The target is an acylphosphatase from Bacteroidota, possibly one domain of the full protein. Enzymes of this family hydrolyze acyl phosphates. The site spans two helices and the loops beside them, and the binder is a nanobody.

Target sequence: MVYAIKLHIEGKVQGVNYRYSAMQQAISLQLCGWVKNNADGTVSAHVEGPKEIVELFITWCKQGPSDAQVLHVEIENAEPENFSEFKIIR

Starting nanobody: QVQLQESGGGLVQAGGSLRLSCAASGSITSEDSWGWYRQAPGKQREFVAISIGDETKLAGSVKGRFTISRDNAKNTVYLQMNSLEPEDTAVYYCNVVKDFEKYWGQGTQVTVSA

Folding the sequences together gives this model.
Amino acid sequence: MVYAIKLHIEGKVQGVNYRYSAMQQAISLQLCGWVKNNADGTVSAHVEGPKEIVELFITWCKQGPSDAQVLHVEIENAEPENFSEFKIIR
Amino acid sequence: QVQLQESGGGLVQAGGSLRLSCAASGSITSEDSWGWYRQAPGKQREFVAISIGDETKLAGSVKGRFTISRDNAKNTVYLQMNSLEPEDTAVYYCNVVKDFEKYWGQGTQVTVSA
Repeated sequence: MVYAIKLHIEGKVQGVNYRYSAMQQAISLQLCGWVKNNADGTVSAHVEGPKEIVELFITWCKQGPSDAQVLHVEIENAEPENFSEFKIIR
Repeated sequence: QVQLQESGGGLVQAGGSLRLSCAASGSITSEDSWGWYRQAPGKQREFVAISIGDETKLAGSVKGRFTISRDNAKNTVYLQMNSLEPEDTAVYYCNVVKDFEKYWGQGTQVTVSA
């Protein structure tokens, strides 16, 4: 069963390799979806896969890469879109 | 290119145990992930277990009955399956993510009879 969520990530999260690091983490966890920068300086993501693995990804997102300062991660349930890969999008 | 070979499947009575093995043709490091998935006839492939770094996770349906472990020196991952139930009948696939690419084995059949 595929579990899907959207994340909205606030803080110092652009210009710190957050999207690239998130993509690498998702690929290593075998998750699918996307991550993008928003115009307001935040980051959005959609991730889908097994619930237990999605929970590991959420934990990582609250930390981010070493240069990031993550202040808040908002999570909402999403409908699975059955992505076959994880990509950075615009 | 990583090639994966599963072994250890077979027929077992309910309540029994099996140990699956999956050997990789190349070196697998702690930053790479090993996974076990399964697919019963007419159903979607489903997650069973993952090992990455010091983390392991099992699907809720097998937690407490299955254990994933790995031997990096032998480039091998194991799935110990205890207290098997007929619902565990499926083709079991191992996979690896190495250098951010996914590799799959061809699968091994596990059949659990009542």

Numbering runs sequentially along each chain, without an antibody scheme. All structures and binding outcomes here come from computation, not measurement.

At the start, binder Ser33 and Asn95 hydrogen-bond to target Gln30, with binder Tyr37, Val97 and Lys102 packed around it. Binder Phe100 meets target Gln24 and Ile27, while binder Phe47, Ile50 and Lys57 cover target Pro50, Glu52, Ile53 and Leu56. Every swap is in the binder, and each mutant is compared with the incumbent, the best design so far.

## Mutant 1: S33H, N95P

Consider S33H with N95P, which is predicted to worsen binding greatly. Ser33 in CDR1 and Asn95 in CDR3 both hydrogen-bond to target Gln30, and Ser33 also bonds to the target's Ser28 backbone. The mutant has no reliable pose. Histidine may be too bulky, and proline cannot replace asparagine's amide.

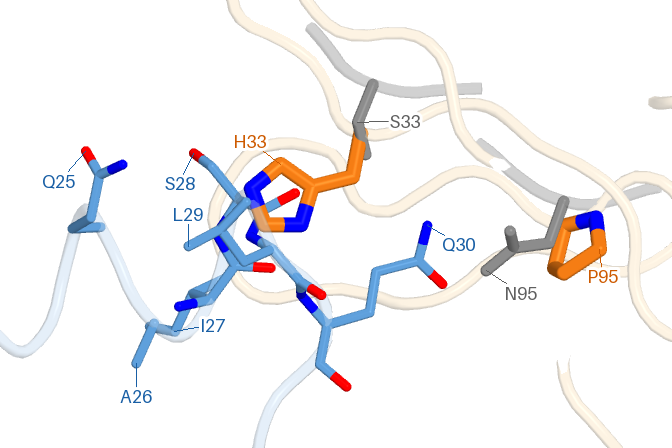
S33H and N95P overlaid on the earlier pose near target Ser28 and Gln30, with old side chains gray, new ones orange and target residues blue. Dashes in these pictures mark polar contacts in a single prediction; a bond that most other predictions lack is treated as absent in the text.

## Mutant 2: E31M, K102T

Relative to the incumbent, E31M with K102T is likely detrimental to binding. Glu31 only grazes target Ser28, whereas Lys102 in CDR3 lies against target Gln30. Threonine may be too short for that job, but the new placement is uncertain.

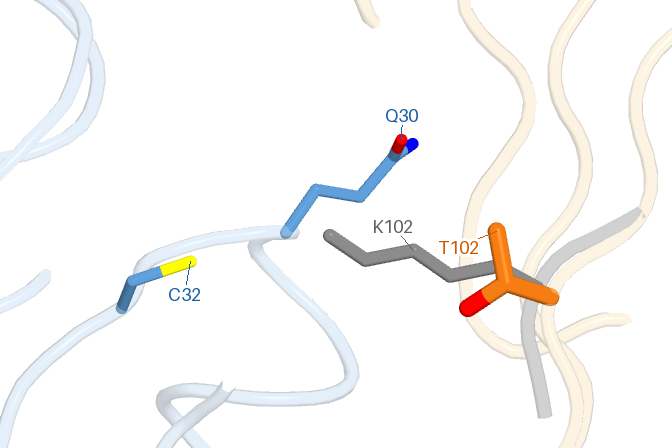
K102T overlaid on the earlier pose beside target Gln30 and Cys32.

## Mutant 3: L58V, F100L

Should L58V and F100L be adopted, the target is expected to be held more tightly. Leu100 in CDR3 keeps phenylalanine's contacts with target Gln24 and Ile27, and position 58 still just brushes target Glu52. The contacts don't explain the gain. Both swaps carry forward.

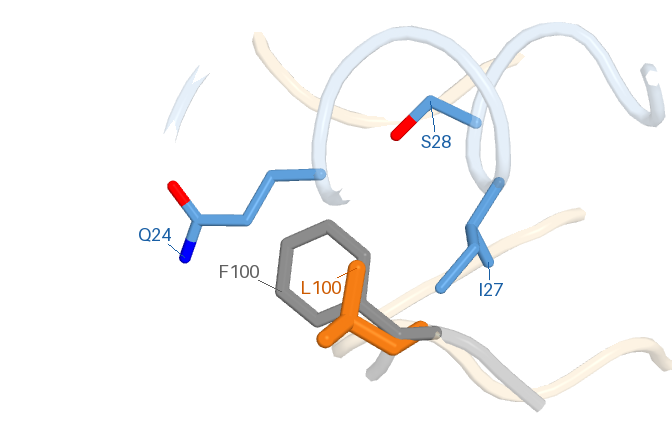
F100L with target Gln24, Ile27 and Ser28.

## Mutant 4: I50V, N95S

Consider I50V with N95S, which sharply weakens predicted binding. Ile50 in CDR2 sits on target Leu29 and Ile53, and Asn95 bonds to target Gln30. Both side chains shrink and may fall short, though no dependable pose emerges to show it.

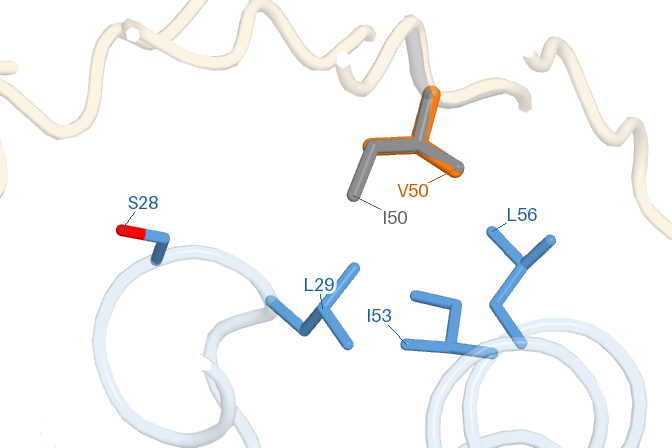
I50V overlaid on the earlier pose near target Leu29, Ile53 and Leu56.

## Mutant 5: T29S, K57R

T29S with K57R is likely beneficial for binding. Binder position 29 makes no lasting contact either way. In CDR2, Arg57 lies along target Glu52 and Leu56 as lysine does, but lacks lysine's salt bridge to target Glu55. Its broad guanidinium group may suit this surface better. This becomes the incumbent.

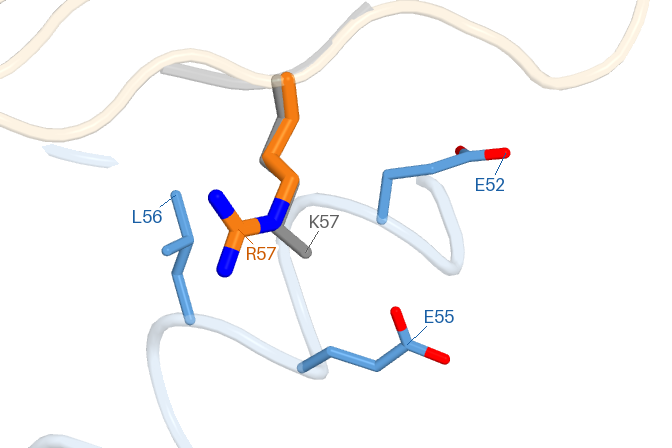
K57R with target Glu52, Glu55 and Leu56.

## Mutant 6: V58K, N95S

With V58K and N95S, the predicted grip on the target stays about the same. Position 58 remains peripheral, and Ser95 preserves the hydrogen bond to target Gln30. Serine therefore seems tolerable, which points to I50V in mutant 4. The incumbent stays.

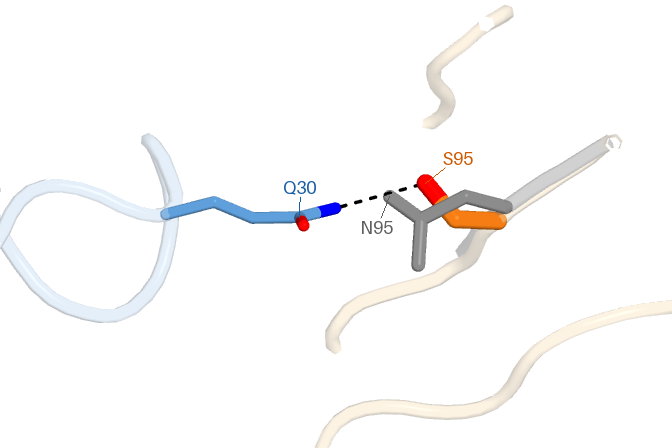
N95S beside target Gln30.

## Mutant 7: S30F, R57E

Consider S30F with R57E, which makes modelled binding far worse. Binder position 30 stays clear of the target. Glu57 still touches target Glu52 and Leu56, but binder Phe47 loses its contact with Glu52. Repulsion between the glutamates is a plausible cause.

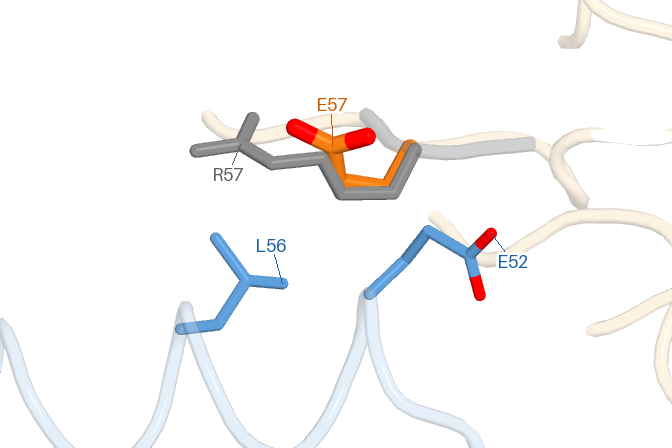
R57E with target Glu52 and Leu56.

## Mutant 8: E55F, L100P

E55F with L100P is likely very detrimental to binding. The binder's Glu55 in CDR2 rests on target Leu56, and Leu100 covers target Gln24 and Ile27. Proline could distort CDR3, but the mutant cannot be placed confidently and either swap could be responsible.

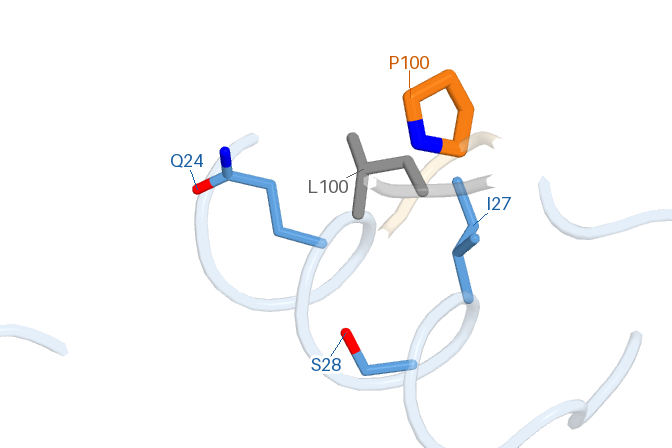
L100P overlaid on the earlier pose near target Gln24, Ile27 and Ser28.

## Mutant 9: I50V, V97I

Should I50V and V97I be adopted, the predicted hold becomes much weaker. Ile97 in CDR3 keeps valine's contacts with target Ile27, Ser28 and Gln30. Val50, however, loses target Leu29 and hardly reaches Ile53, while binder Arg57 leaves target Glu52. Together with mutant 4, this suggests isoleucine's extra carbon matters at 50.

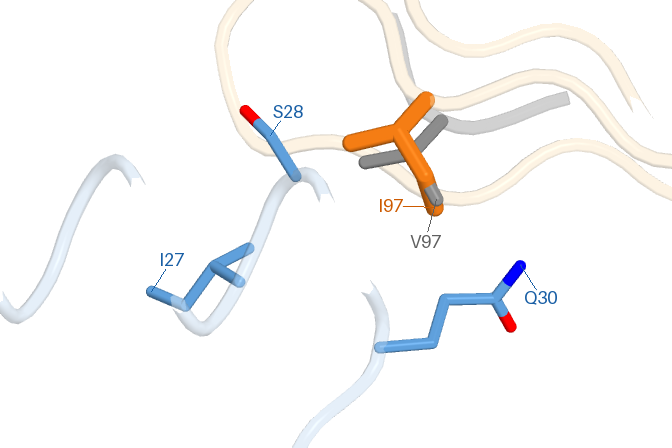
V97I with target Ile27, Ser28 and Gln30.

## Mutant 10: E55V, V97Q

Consider E55V with V97Q, which is computed to impair binding severely. Valine shortens the side chain resting on target Leu56, while glutamine puts a longer, polar group where Val97 meets target Ile27, Ser28 and Gln30. With the pose unresolved, neither can be singled out.

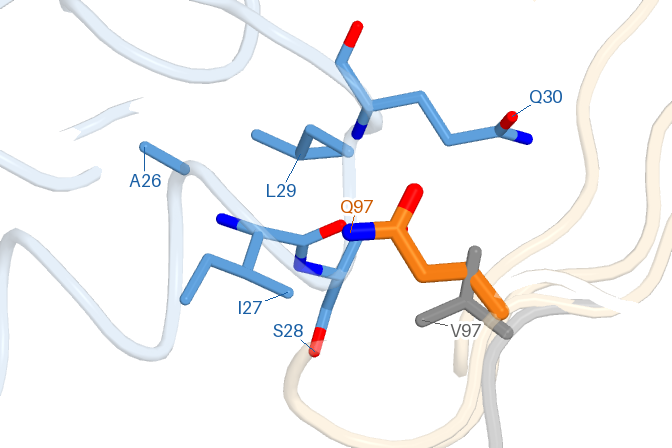
V97Q overlaid on the earlier pose near target Ile27, Ser28 and Gln30.

## Mutant 11: V97Y, L100V

V97Y with L100V is likely to be strongly detrimental to binding. Both CDR3 positions touch target Ile27 in the incumbent. Tyrosine may crowd that spot and valine may lack leucine's reach, although the modelled arrangement is too uncertain to tell.

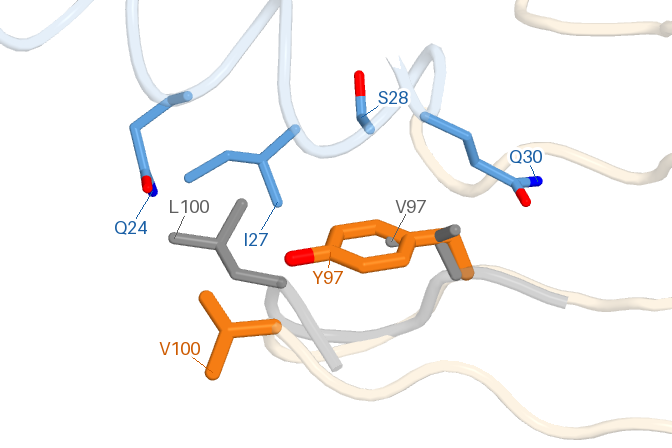
V97Y and L100V with target Gln24, Ile27, Ser28 and Gln30.

## Mutant 12: E55I, R57K

With E55I and R57K, expect the target to be held more weakly. Ile55 only skims target Leu56, and Lys57 trades target Glu52 for Ile53. Binder Ser33 and Ile50 gain contacts with target Gln30, but binder Phe47 loses target Glu52 and binder Val97 loses target Ser28. The gains apparently don't compensate.

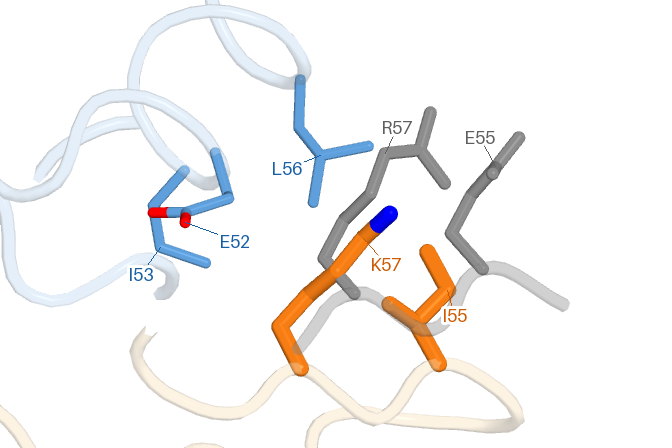
R57K and E55I with target Glu52, Ile53 and Leu56.

## Mutant 13: R57L, K102S

Consider R57L with K102S, which lowers predicted binding substantially. The swaps remove two long, positive side chains, one over target Glu52 and Leu56, the other against target Gln30. No trustworthy pose results, and lost reach or lost charge could be why.

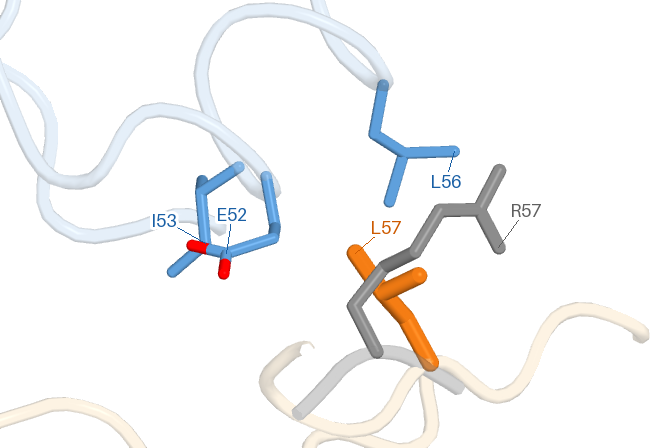
R57L with target Glu52, Ile53 and Leu56.

## Mutant 14: R57K, L100I

R57K with L100I is likely unfavorable for binding. Lys57 keeps target Glu52 and Leu56 and restores the salt bridge to target Glu55. Ile100 keeps target Ile27 but loses Gln24, perhaps because it branches closer to the backbone. The salt bridge is not enough to carry the pair.

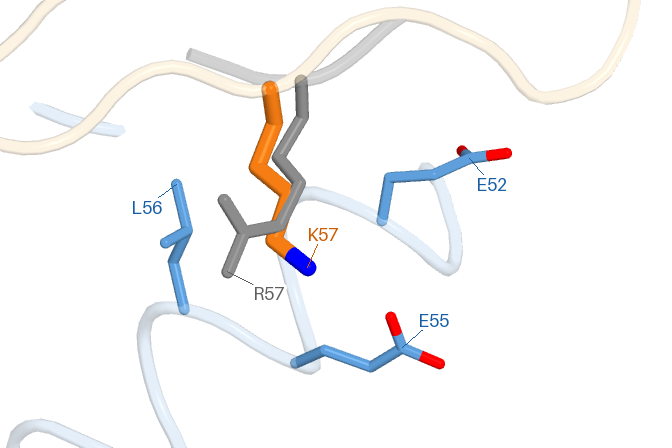
R57K with target Glu52, Glu55 and Leu56.

## Mutant 15: R57I, K102D

Should R57I and K102D be adopted, the modelled hold is far weaker. Isoleucine removes the positive charge beside target Glu52, and aspartate puts a short acid where lysine meets target Gln30. The pose is again uncertain, but the result resembles mutant 13.

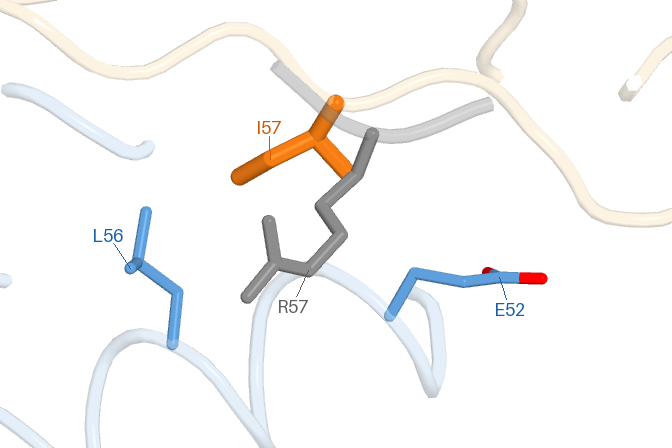
R57I with target Glu52 and Leu56.

## Mutant 16: S33N, L100K

Consider S33N with L100K, which is predicted to hurt binding badly. Asn33 keeps the bond to the target's Ser28 backbone, and Lys100 still touches target Gln24 and Ile27. Yet binder Arg57 loses target Glu52 and binder Val97 loses target Ile27. A larger residue at 33, or a charge beside Ile27, may shift the fit.

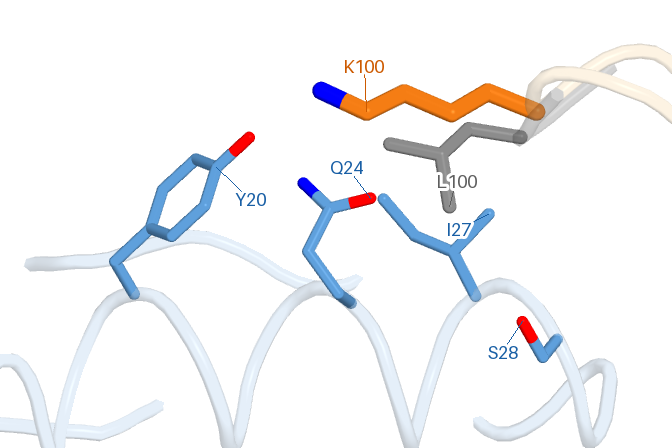
L100K with target Tyr20, Gln24, Ile27 and Ser28.

## Mutant 17: E31G, I52Q

E31G with I52Q is likely to benefit binding. Where Glu31 grazes target Ser28, Gly31 hydrogen-bonds to it through its backbone. In CDR2, Gln52 exchanges isoleucine's packing against target Ser28 and Leu29 for a hydrogen bond to target Gln25. The two bonds plausibly outweigh the lost packing, including binder Val97's contact with target Ile27. Both swaps join the incumbent.

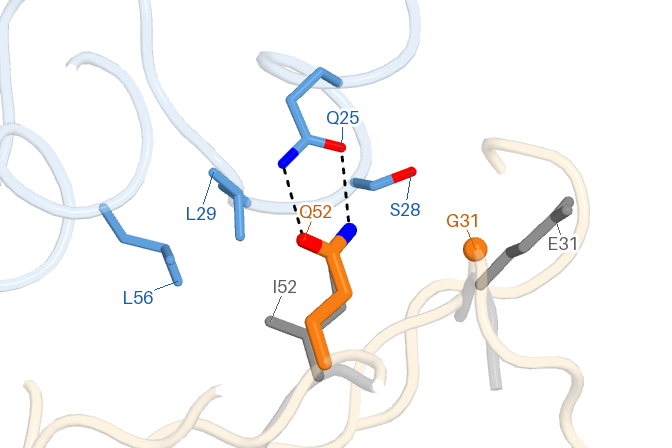
I52Q and E31G with target Gln25, Ser28, Leu29 and Leu56.

## Mutant 18: V97A, L100F

With V97A and L100F, the target is expected to be held much more weakly. Ala97 keeps target Ser28 but no longer reaches Gln30. Phe100 adds target Tyr20 to its Gln24 and Ile27 contacts, which apparently cannot offset the gap left at 97.

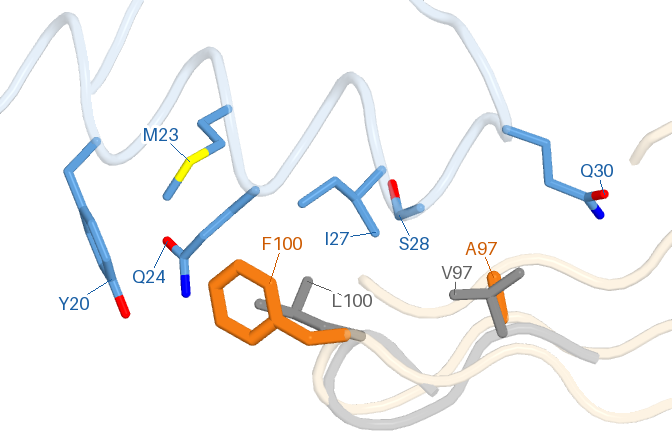
L100F and V97A with target Tyr20, Gln24, Ile27, Ser28 and Gln30.

## Mutant 19: Q52I, R57K

Consider Q52I with R57K, which worsens predicted binding. Ile52 gives up the bond to target Gln25 and leans on target Leu29. Lys57 regains its salt bridge to target Glu55, and binder Val97 recovers target Ile27. This fits a preference for Gln52, Arg57 or both.

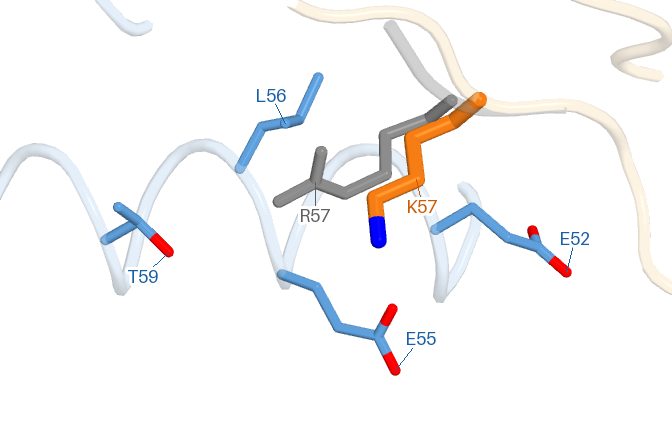
R57K with target Glu52, Glu55, Leu56 and Thr59.

## The overall best and what the target favors

Mutant 17 is the best design, carrying T29S, E31G, I52Q, K57R, L58V and F100L. It has a confidently modelled interface and is predicted to bind far better than the start.

Final sequence: QVQLQESGGGLVQAGGSLRLSCAASGSISSGDSWGWYRQAPGKQREFVAISQGDETRVAGSVKGRFTISRDNAKNTVYLQMNSLEPEDTAVYYCNVVKDLEKYWGQGTQVTVSA

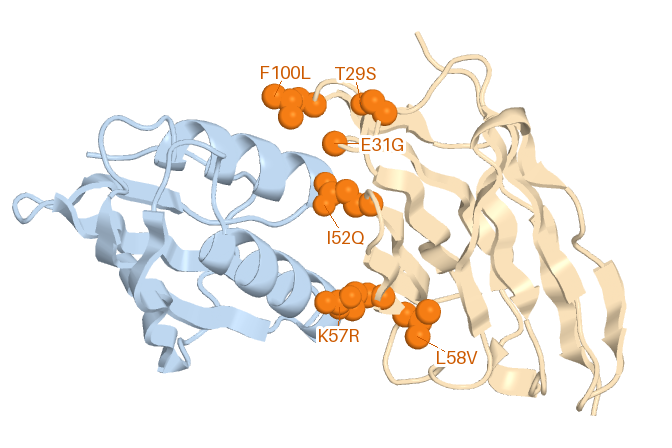
The final complex, with the target pale blue, the binder pale orange and side chains that differ from the start as orange spheres.

Because the swaps come in pairs, individual preferences are inferences. The predictions favor surrounding target Gln30 with hydrogen bonds from binder Tyr37 and Asn95 (serine also appears acceptable at 95), plus packing from Val97 and Lys102. They favor small residues, Gly31 and Ser33, bonding to target Ser28, and the amide of Gln52 reaching target Gln25.

For packing, they favor binder Ile50 against target Leu29 and Ile53, and binder Leu100 against target Gln24 and Ile27. On the other helix, binder Phe47, Glu55 and Arg57 cover target Glu52, Ile53 and Leu56, while the backbone of binder Gly60 bonds to target Glu52.

They disfavor shortening binder positions 50 or 102, enlarging 33, resizing 97, putting proline at 95 or 100, making 55 hydrophobic, and making 57 acidic or aliphatic. Even lysine at 57, salt bridge included, never beats an arginine-bearing incumbent.